# Shaping a nanobody against cyclopropane-fatty-acyl-phospholipid synthase

Our target is an actinomycete cyclopropane-fatty-acyl-phospholipid synthase, or possibly one domain of it: MNENGTEVSDTRSAAWDEYAQTKPQRRTTNARGESTWFNWTQYADHGPGADVLALKPGETALDLGCGAGGNAAHLASLGVRAVGIDLSPKQLAKARDRWSDVDGMELHQGDALAYLGETYTVFDAIYSVFGAGWFSDPGLLLPIVHANLKPGGVFAFSQRPPVEGCYGCQASYIPRGPDEDPAVVKRWDYEPDVWALILKEHGYVDVSASVIAPPPGTRRTGTLFVRGVQGG

The site centers on a loop carrying Tyr120, Thr121 and Val122, with helices and strands nearby.

We start from this nanobody: QLQLVESGGGLVQAGGSMRLSCAASGTFDINIMGWHRQAPGKQRELVARIHNSYAYYDDSVKGRFTISRDNTKNTVYLQMNSLKVEDTAVYYCAASLAEDSGRASAKIYWGQGTQVTVSS

In silico complex, binder last:
């Protein structure tokens, strides 16, 4: 959502492009030797897969903040019509280059809330992996996601868990070049039980929220994972 | 071919109310219906949309306008209350078909528009 007009939207796009330049490329294969996979967490070979979205071949899914397109490409390889949207033109360029041989992907550059407000497409699932679900006001995002889901459709998202005591709208800083100030973006942090209440208040049913434990033998942060169903 | 026919527009005093209707022709399975408006010299913009019973509103009309739908008649309504001069525009009905719902960019069918003029 562009709450402060065009200038804020342009700054966010540029910041996410700079961030995209620093990210390592997704591996060519995972530990199982697969060329595509769905990943909800910040860790390799970890967490649940795409089955939590309950998608069938021929159905349509929306990736809110799709990045370099790995999850959308995996869904497309399963026969799902995968739509990805991201603010970063550079991430989308990486996605188009990497997945040029994958049919069934459609990629859009833009703001997730603006796209959802303008599209007349209704999705069987909508998901966000460390993406727009984290960086969008849930009071704005959840109603428009609900409006763009079919009845029985799944909304799911993952992000880092909150820092204890730091809840609601928080500042997040994206590093830029050495002669530029960091870009400031907003993110929304809540404990799992609060996320569950927020989704229920917005008409989602069968709501679950939890923190997925990090891989064994580490002191790393887990992954917040939230899932709800469009109740009709 | 799906055709959308708007009605209910006209002239109204600021602070007044007006109700727009839009009927879809034939027996098409309509997915989403909505209202957009275009003021003179401006781009067409979303006013409200409805899918099933869930409605979405542009911030400029929230609390003043209500969208509703009669699925048995494939008809969408826009109740406009507390009208302002800046609400003056041609109001267009829009719809998407269920058969297009699997497309990433669903085709939008448009009505011919109905003029709403709010006088001070």
């Amino acid at each position: 959502m562009n709450e402060n007009g065009t200038e804020v939207s342009d700054t966010r796009s540029a910041a996410w492009d700079e961030y995209a330049q620093t990210k390592p490329q997704r591996r060519t294969t995972n530990a199982r030797g697969e060329s595509t996979w769905f990943n909800w967490t910040q860790y390799a070979d970890h967490g649940p897969g795409a089955d939590v979205l309950a998608l069938k071949p021929g159905e349509t899914a929306l990736d809110l903040g799709c990045g370099a397109g790995g999850n959308a490409a995996h869904l497309a390889s399963l026969g799902v019509r995968a739509v990805g949207i991201d603010l970063s033109p550079k991430q989308l360029a990486k996605a188009r280059d990497r997945w040029s041989d994958v049919d069934g992907m459609e990629l859009h550059q833009g703001d997730a809330l603006a796209y959802l407000g303008e599209t007349y497409t209704v999705f069987d699932a909508i998901y966000s992996v460390f993406g727009a679900g984290w960086f969008s006001d849930p009071g704005l995002l959840l109603p428009i996601v609900h409006a763009n889901l079919k009845p029985g459709g799944v909304f799911a998202f993952s992000q880092r868990p909150p820092v204890e005591g730091c809840y609601g709208c928080q500042a997040s800083y994206i590093p830029r070049g050495p002669d530029e100030d960091p870009a400031v973006v907003k993110r929304w942090d809540y404990e799992p039980d609060v996320w569950a209440l927020i989704l229920k208040e917005h008409g989602y049913v069968d709501v679950s929220a939890s923190v997925i434990a990090p891989p064994p033998g580490t002191r790393r942060t887990g992954t917040l994972f939230v899932r709800g169903v469009q109740g009709g | 071919q799906l055709q959308l026919v708007e009605s209910g527009g006209g002239l109204v005093q600021a602070g007044g109310s007006m109700r727009l209707s839009c009927a879809a022709s034939g027996t098409f399975d309509i997915n989403i219906m909505g209202w957009h408006r275009q003021a003179p010299g401006k781009q067409r913009e979303l006013v409200a949309r409805i899918h099933n019973s869930y409605a979405y509103y542009d911030d400029s009309v929230k609390g003043r306008f209500t969208i509703s739908r009669d699925n048995t008649k494939n008809t969408v309504y826009l109740q406009m209350n507390s009208l302002k001069v800046e609400d003056t525009a041609v109001y267009y009905c829009a719809a998407s078909l269920a058969e297009d719902s699997g497309r990433a960019s669903a085709k939008i069918y448009w009505g011919q528009g109905t003029q709403v003029t709010v006088s001070s």

Every substitution is in the binder, and numbering runs sequentially along each chain, without an antibody scheme. All structures and outcomes are computed, and none has been tested experimentally.

## Glycine 34 to phenylalanine

Gly34, in the binding loop CDR1, only grazes target Tyr120. Does phenylalanine give the target a stronger partner than the starting design?

No, a far weaker one is predicted, with no reliable pose. There may be no room for a ring here.

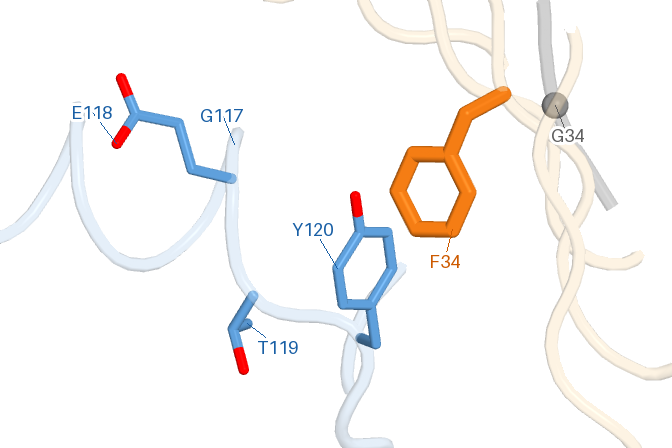
Glycine 34 to phenylalanine, with the old residue gray, the new orange, and target Gly117 through Tyr120 blue. In every panel, a dashed line is a polar contact in that particular model; the text counts only contacts that most of the models share.

## Isoleucine 108 to phenylalanine

Ile108 in CDR3 rests against target Tyr120. Does phenylalanine make the association less stable?

Yes, much less stable in the model, which finds no convincing placement. The larger, rigid side chain probably fits poorly.

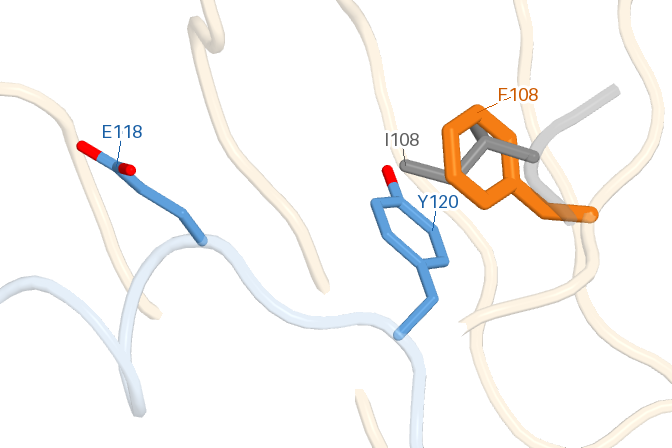
Isoleucine 108 to phenylalanine, beside target Glu118 and Tyr120.

## Glycine 34 to aspartate, serine 96 to threonine

Gly34 skims target Tyr120, and Ser96 in CDR3 packs against it. Do aspartate and threonine compromise binding?

Yes, predicted binding suffers badly, and the pose is uncertain. A buried charge or an extra methyl could be responsible; this step cannot separate them.

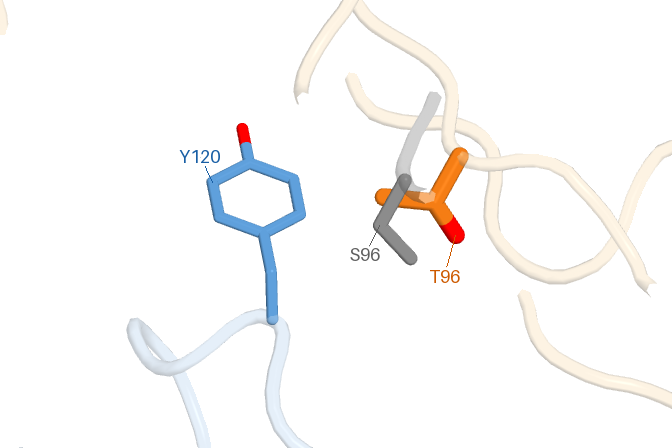
Serine 96 to threonine, beside target Tyr120.

## Alanine 106 to valine, isoleucine 108 to valine

Both CDR3 residues touch target Tyr120, and Ala106 also meets target Thr121 through packing and a backbone hydrogen bond. Do two valines make a stronger partner?

No, an equivalent one is predicted, so we keep the starting design. The packing persists and the hydrogen bond goes, perhaps offset by a new backbone bond between binder Gly102 and target Val122.

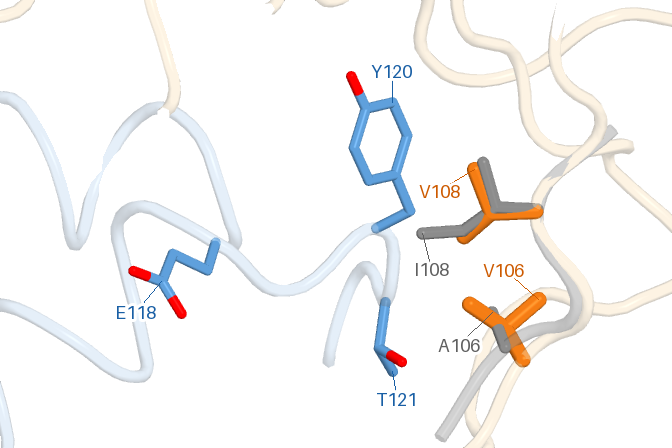
Alanine 106 and isoleucine 108 to valine, with target Glu118, Tyr120 and Thr121.

## Glycine 34 to valine, tyrosine 54 to methionine

Gly34 lies at the edge of target Tyr120. Tyr54 in CDR2 packs against target Pro143, His146 and Ala147, hydrogen-bonding to the proline's backbone. Do valine and methionine destabilize the association?

Yes, modeled stability drops sharply, leaving no trustworthy pose. Crowding at position 34 would fit all three replacements tried there, though only phenylalanine is tested alone.

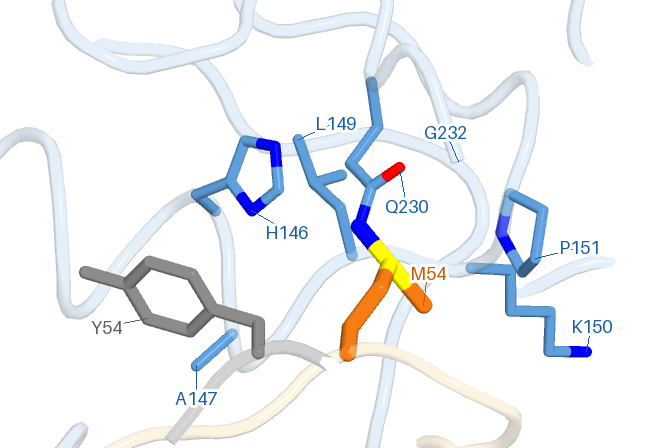
Tyrosine 54 to methionine, with target residues including His146, Ala147 and Gln230.

## Asparagine 31 to aspartate, serine 101 to glutamine

Asn31 in CDR1 brushes target Tyr120 and Val122, while Ser101 in CDR3 scarcely reaches target Thr121, Val122 and Lys150. Do aspartate and glutamine compromise binding?

No, predicted binding improves, and this becomes the best design so far. Gln101 hydrogen-bonds to the target backbone at Tyr120 and Val122 and packs against Thr121 and Val122, while binder Asp31 stays peripheral. Glutamine's reach plausibly helps, but neither substitution is isolated. Elsewhere, binder Tyr54 loses its packing against target Pro143, and binder Gly102 its bond to target Thr60.

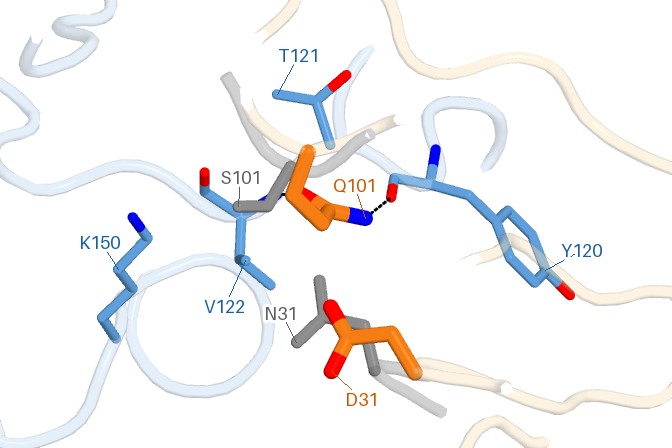
Serine 101 to glutamine and asparagine 31 to aspartate, with target Tyr120, Thr121, Val122 and Lys150.

## Tyrosine 54 to glutamine

Tyr54 now lies against target His146 and Gly232, bonding to the latter's backbone. Does glutamine give the target a stronger partner?

Yes, a far stronger one is predicted, and we carry it forward. Gln54 leaves target His146, keeps both Gly232 contacts and adds a hydrogen bond to target Gln230. A flexible amide, able to donate and accept hydrogen bonds, seems to suit this polar spot.

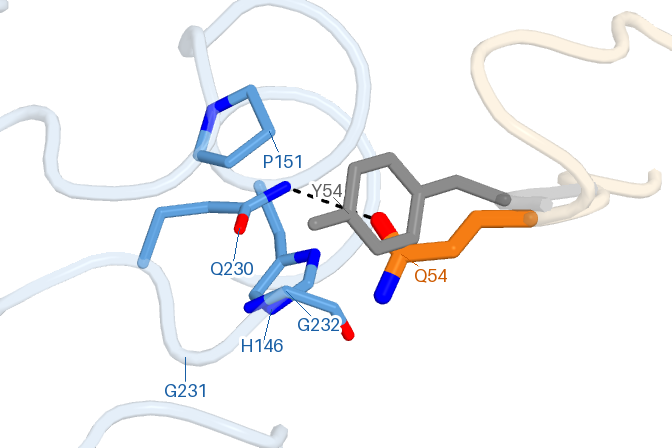
Tyrosine 54 to glutamine, near target His146, Gln230 and Gly232.

## Histidine 51 to arginine

His51 in CDR2 leans on target Val122. Does arginine make the association less stable?

No, computed stability is about the same, and histidine stays. Arginine touches the same valine, apparently gaining nothing from its charge.

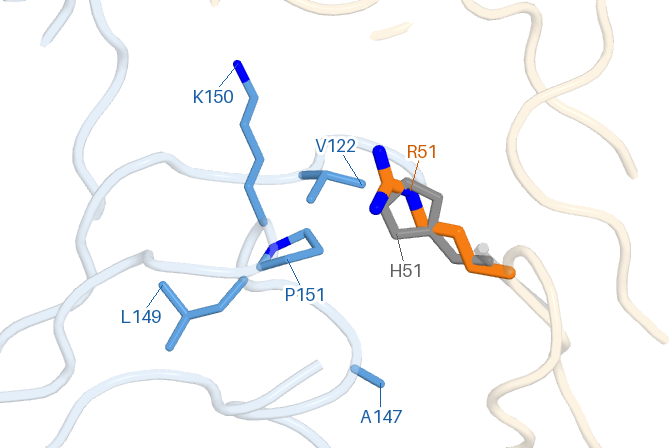
Histidine 51 to arginine, near target Val122, Ala147 and Lys150.

## Alanine 104 to methionine

Ala104 in CDR3 packs against target Glu106. Does methionine compromise binding?

No, it is a predicted improvement, and we keep it. Met104 spreads across target Arg81, Val83, Gly104, Met105 and Glu106. Its long, pliable, nonpolar side chain probably covers strand surface that alanine cannot reach.

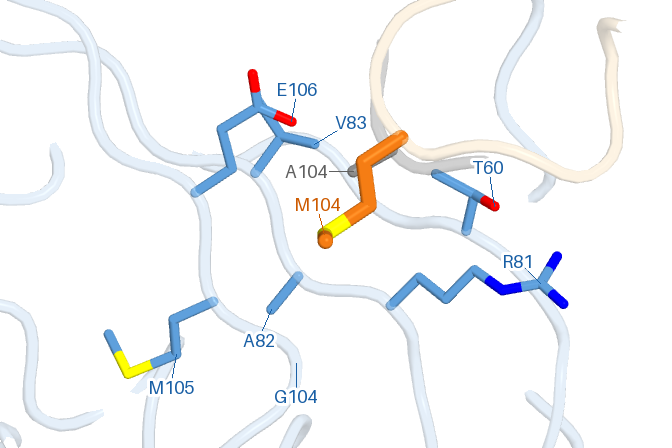
Alanine 104 to methionine, with target residues including Arg81, Val83 and Glu106.

## Serine 96 to tryptophan, glycine 102 to alanine

Ser96 contacts target Tyr120, and the backbone of Gly102, also in CDR3, bonds to target Arg81. Do tryptophan and alanine make a stronger partner?

No, a much weaker one is expected, and no dependable pose emerges. Tryptophan may crowd the tyrosine, alanine may restrict the loop's shape, or both.

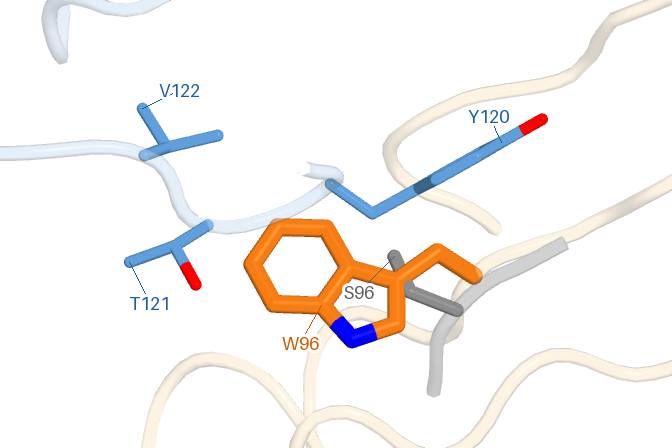
Serine 96 to tryptophan, beside target Tyr120, Thr121 and Val122.

## Alanine 94 to valine

Ala94, at the base of CDR3, also touches target Tyr120. Does valine destabilize the association?

No, modeled stability hardly changes, so alanine stays. Valine makes the same contact, suggesting that a little extra bulk is tolerated here.

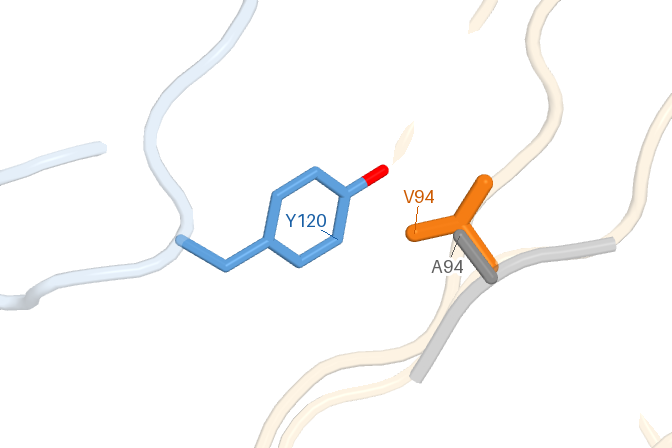
Alanine 94 to valine, beside target Tyr120.

## Glutamine 54 to histidine

Gln54 bonds to target Gln230 and the backbone of Gly232. Does histidine compromise binding relative to the best design so far?

Yes, predicted binding weakens, and we retain glutamine. Histidine holds on to target Gly232 but, like tyrosine, misses the Gln230 bond, which suggests that this bond matters.

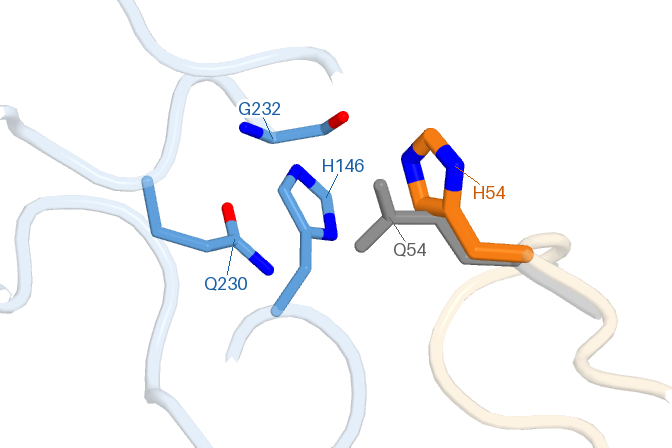
Glutamine 54 to histidine, with target His146, Gln230 and Gly232.

## Tyrosine 56 to asparagine, glutamine 101 to alanine

Tyr56 in CDR2 covers the target helix at Pro143, Ile144 and Ala147, while binder Gln101 bonds to the target loop's backbone. Do asparagine and alanine make a stronger partner?

No, the prediction is for a far weaker one. Asn56 merely grazes target Ile144, and Ala101 hardly reaches target Val122 and Lys150. Other contacts shift too, with binder Gln54 losing its bond to target Gln230. Shortening either side chain could contribute.

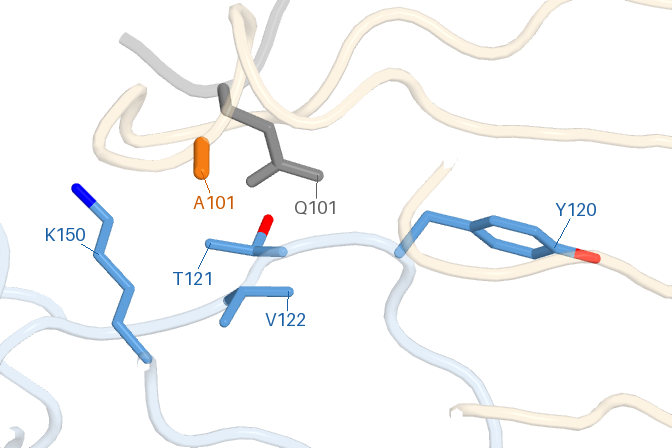
Glutamine 101 to alanine, with target Tyr120, Thr121, Val122 and Lys150.

## Arginine 49 to leucine, alanine 106 to tyrosine

Arg49 in CDR2 packs against target Tyr120 and bonds to Asn148 and the backbones of Leu116 and Thr119. Binder Ala106 holds target Thr121. Do leucine and tyrosine make the association less stable?

Yes, far less stable by prediction, with no credible pose. Leucine cannot make arginine's side-chain hydrogen bonds and tyrosine may be too bulky, but we cannot apportion the loss.

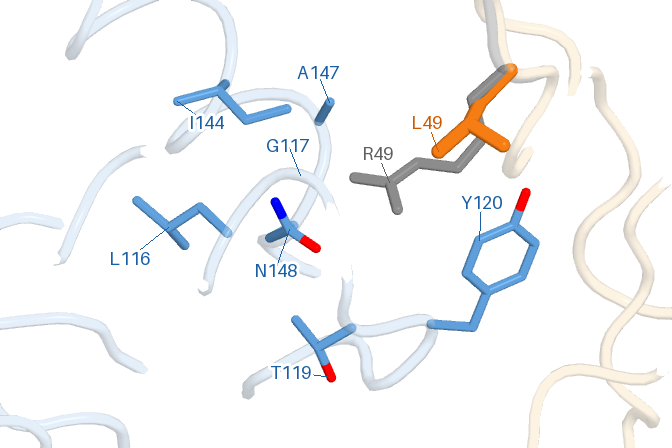
Arginine 49 to leucine, overlaid on the earlier design's pose, near target Leu116, Thr119, Tyr120 and Asn148.

## Glutamine 101 to tyrosine

Gln101 bonds to the backbones of target Tyr120 and Val122 and packs against the valine. Does tyrosine compromise binding?

Yes, severely in the model, so glutamine stays. Tyr101 finds no consistent contact, although binder Ala106 gains packing against target Tyr120. The ring apparently cannot stand in for the amide.

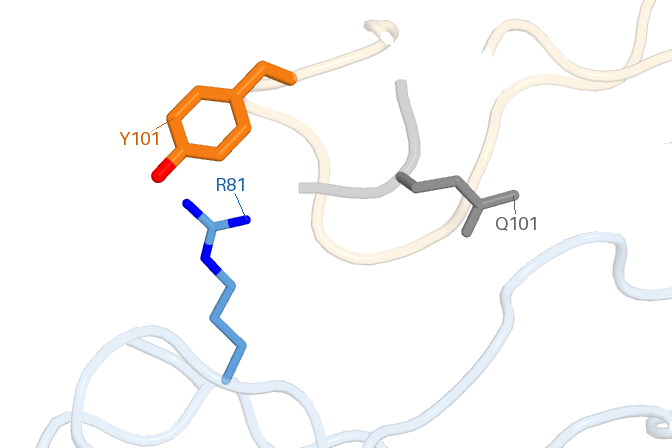
Glutamine 101 to tyrosine, with the old binder overlaid on the new pose, near target Arg81.

## What this target wants

The best design overall combines asparagine 31 to aspartate, tyrosine 54 to glutamine, serine 101 to glutamine and alanine 104 to methionine: QLQLVESGGGLVQAGGSMRLSCAASGTFDIDIMGWHRQAPGKQRELVARIHNSQAYYDDSVKGRFTISRDNTKNTVYLQMNSLKVEDTAVYYCAASLAEDQGRMSAKIYWGQGTQVTVSS

Its interface is confidently modeled, and it is predicted to bind far better than the start.

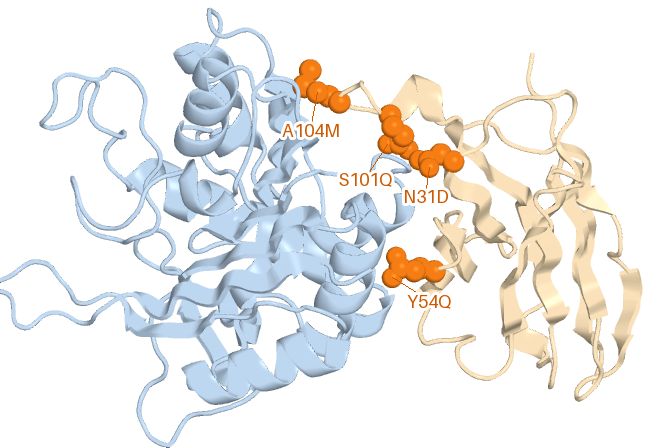
The final complex, with the target pale blue, the binder pale orange and the substituted side chains as orange spheres.

The predictions favor surrounding target Tyr120 with binder Ile32, His36, Arg49, Ala94, Ser96 and Ile108, with the histidine and arginine also supplying hydrogen bonds. They favor glutamine at binder positions 54 and 101 for polar contacts, and a long nonpolar side chain at 104 to cover the target's strands. Binder Tyr56 and Arg49 look worth keeping, though neither is changed alone.

They disfavor aromatic replacements for either glutamine, and large side chains close to target Tyr120. Binder position 34 appears best left as glycine, 96 small and 108 aliphatic. Modest valine substitutions, at 94 or at 106 and 108 together, are tolerated but bring no predicted gain.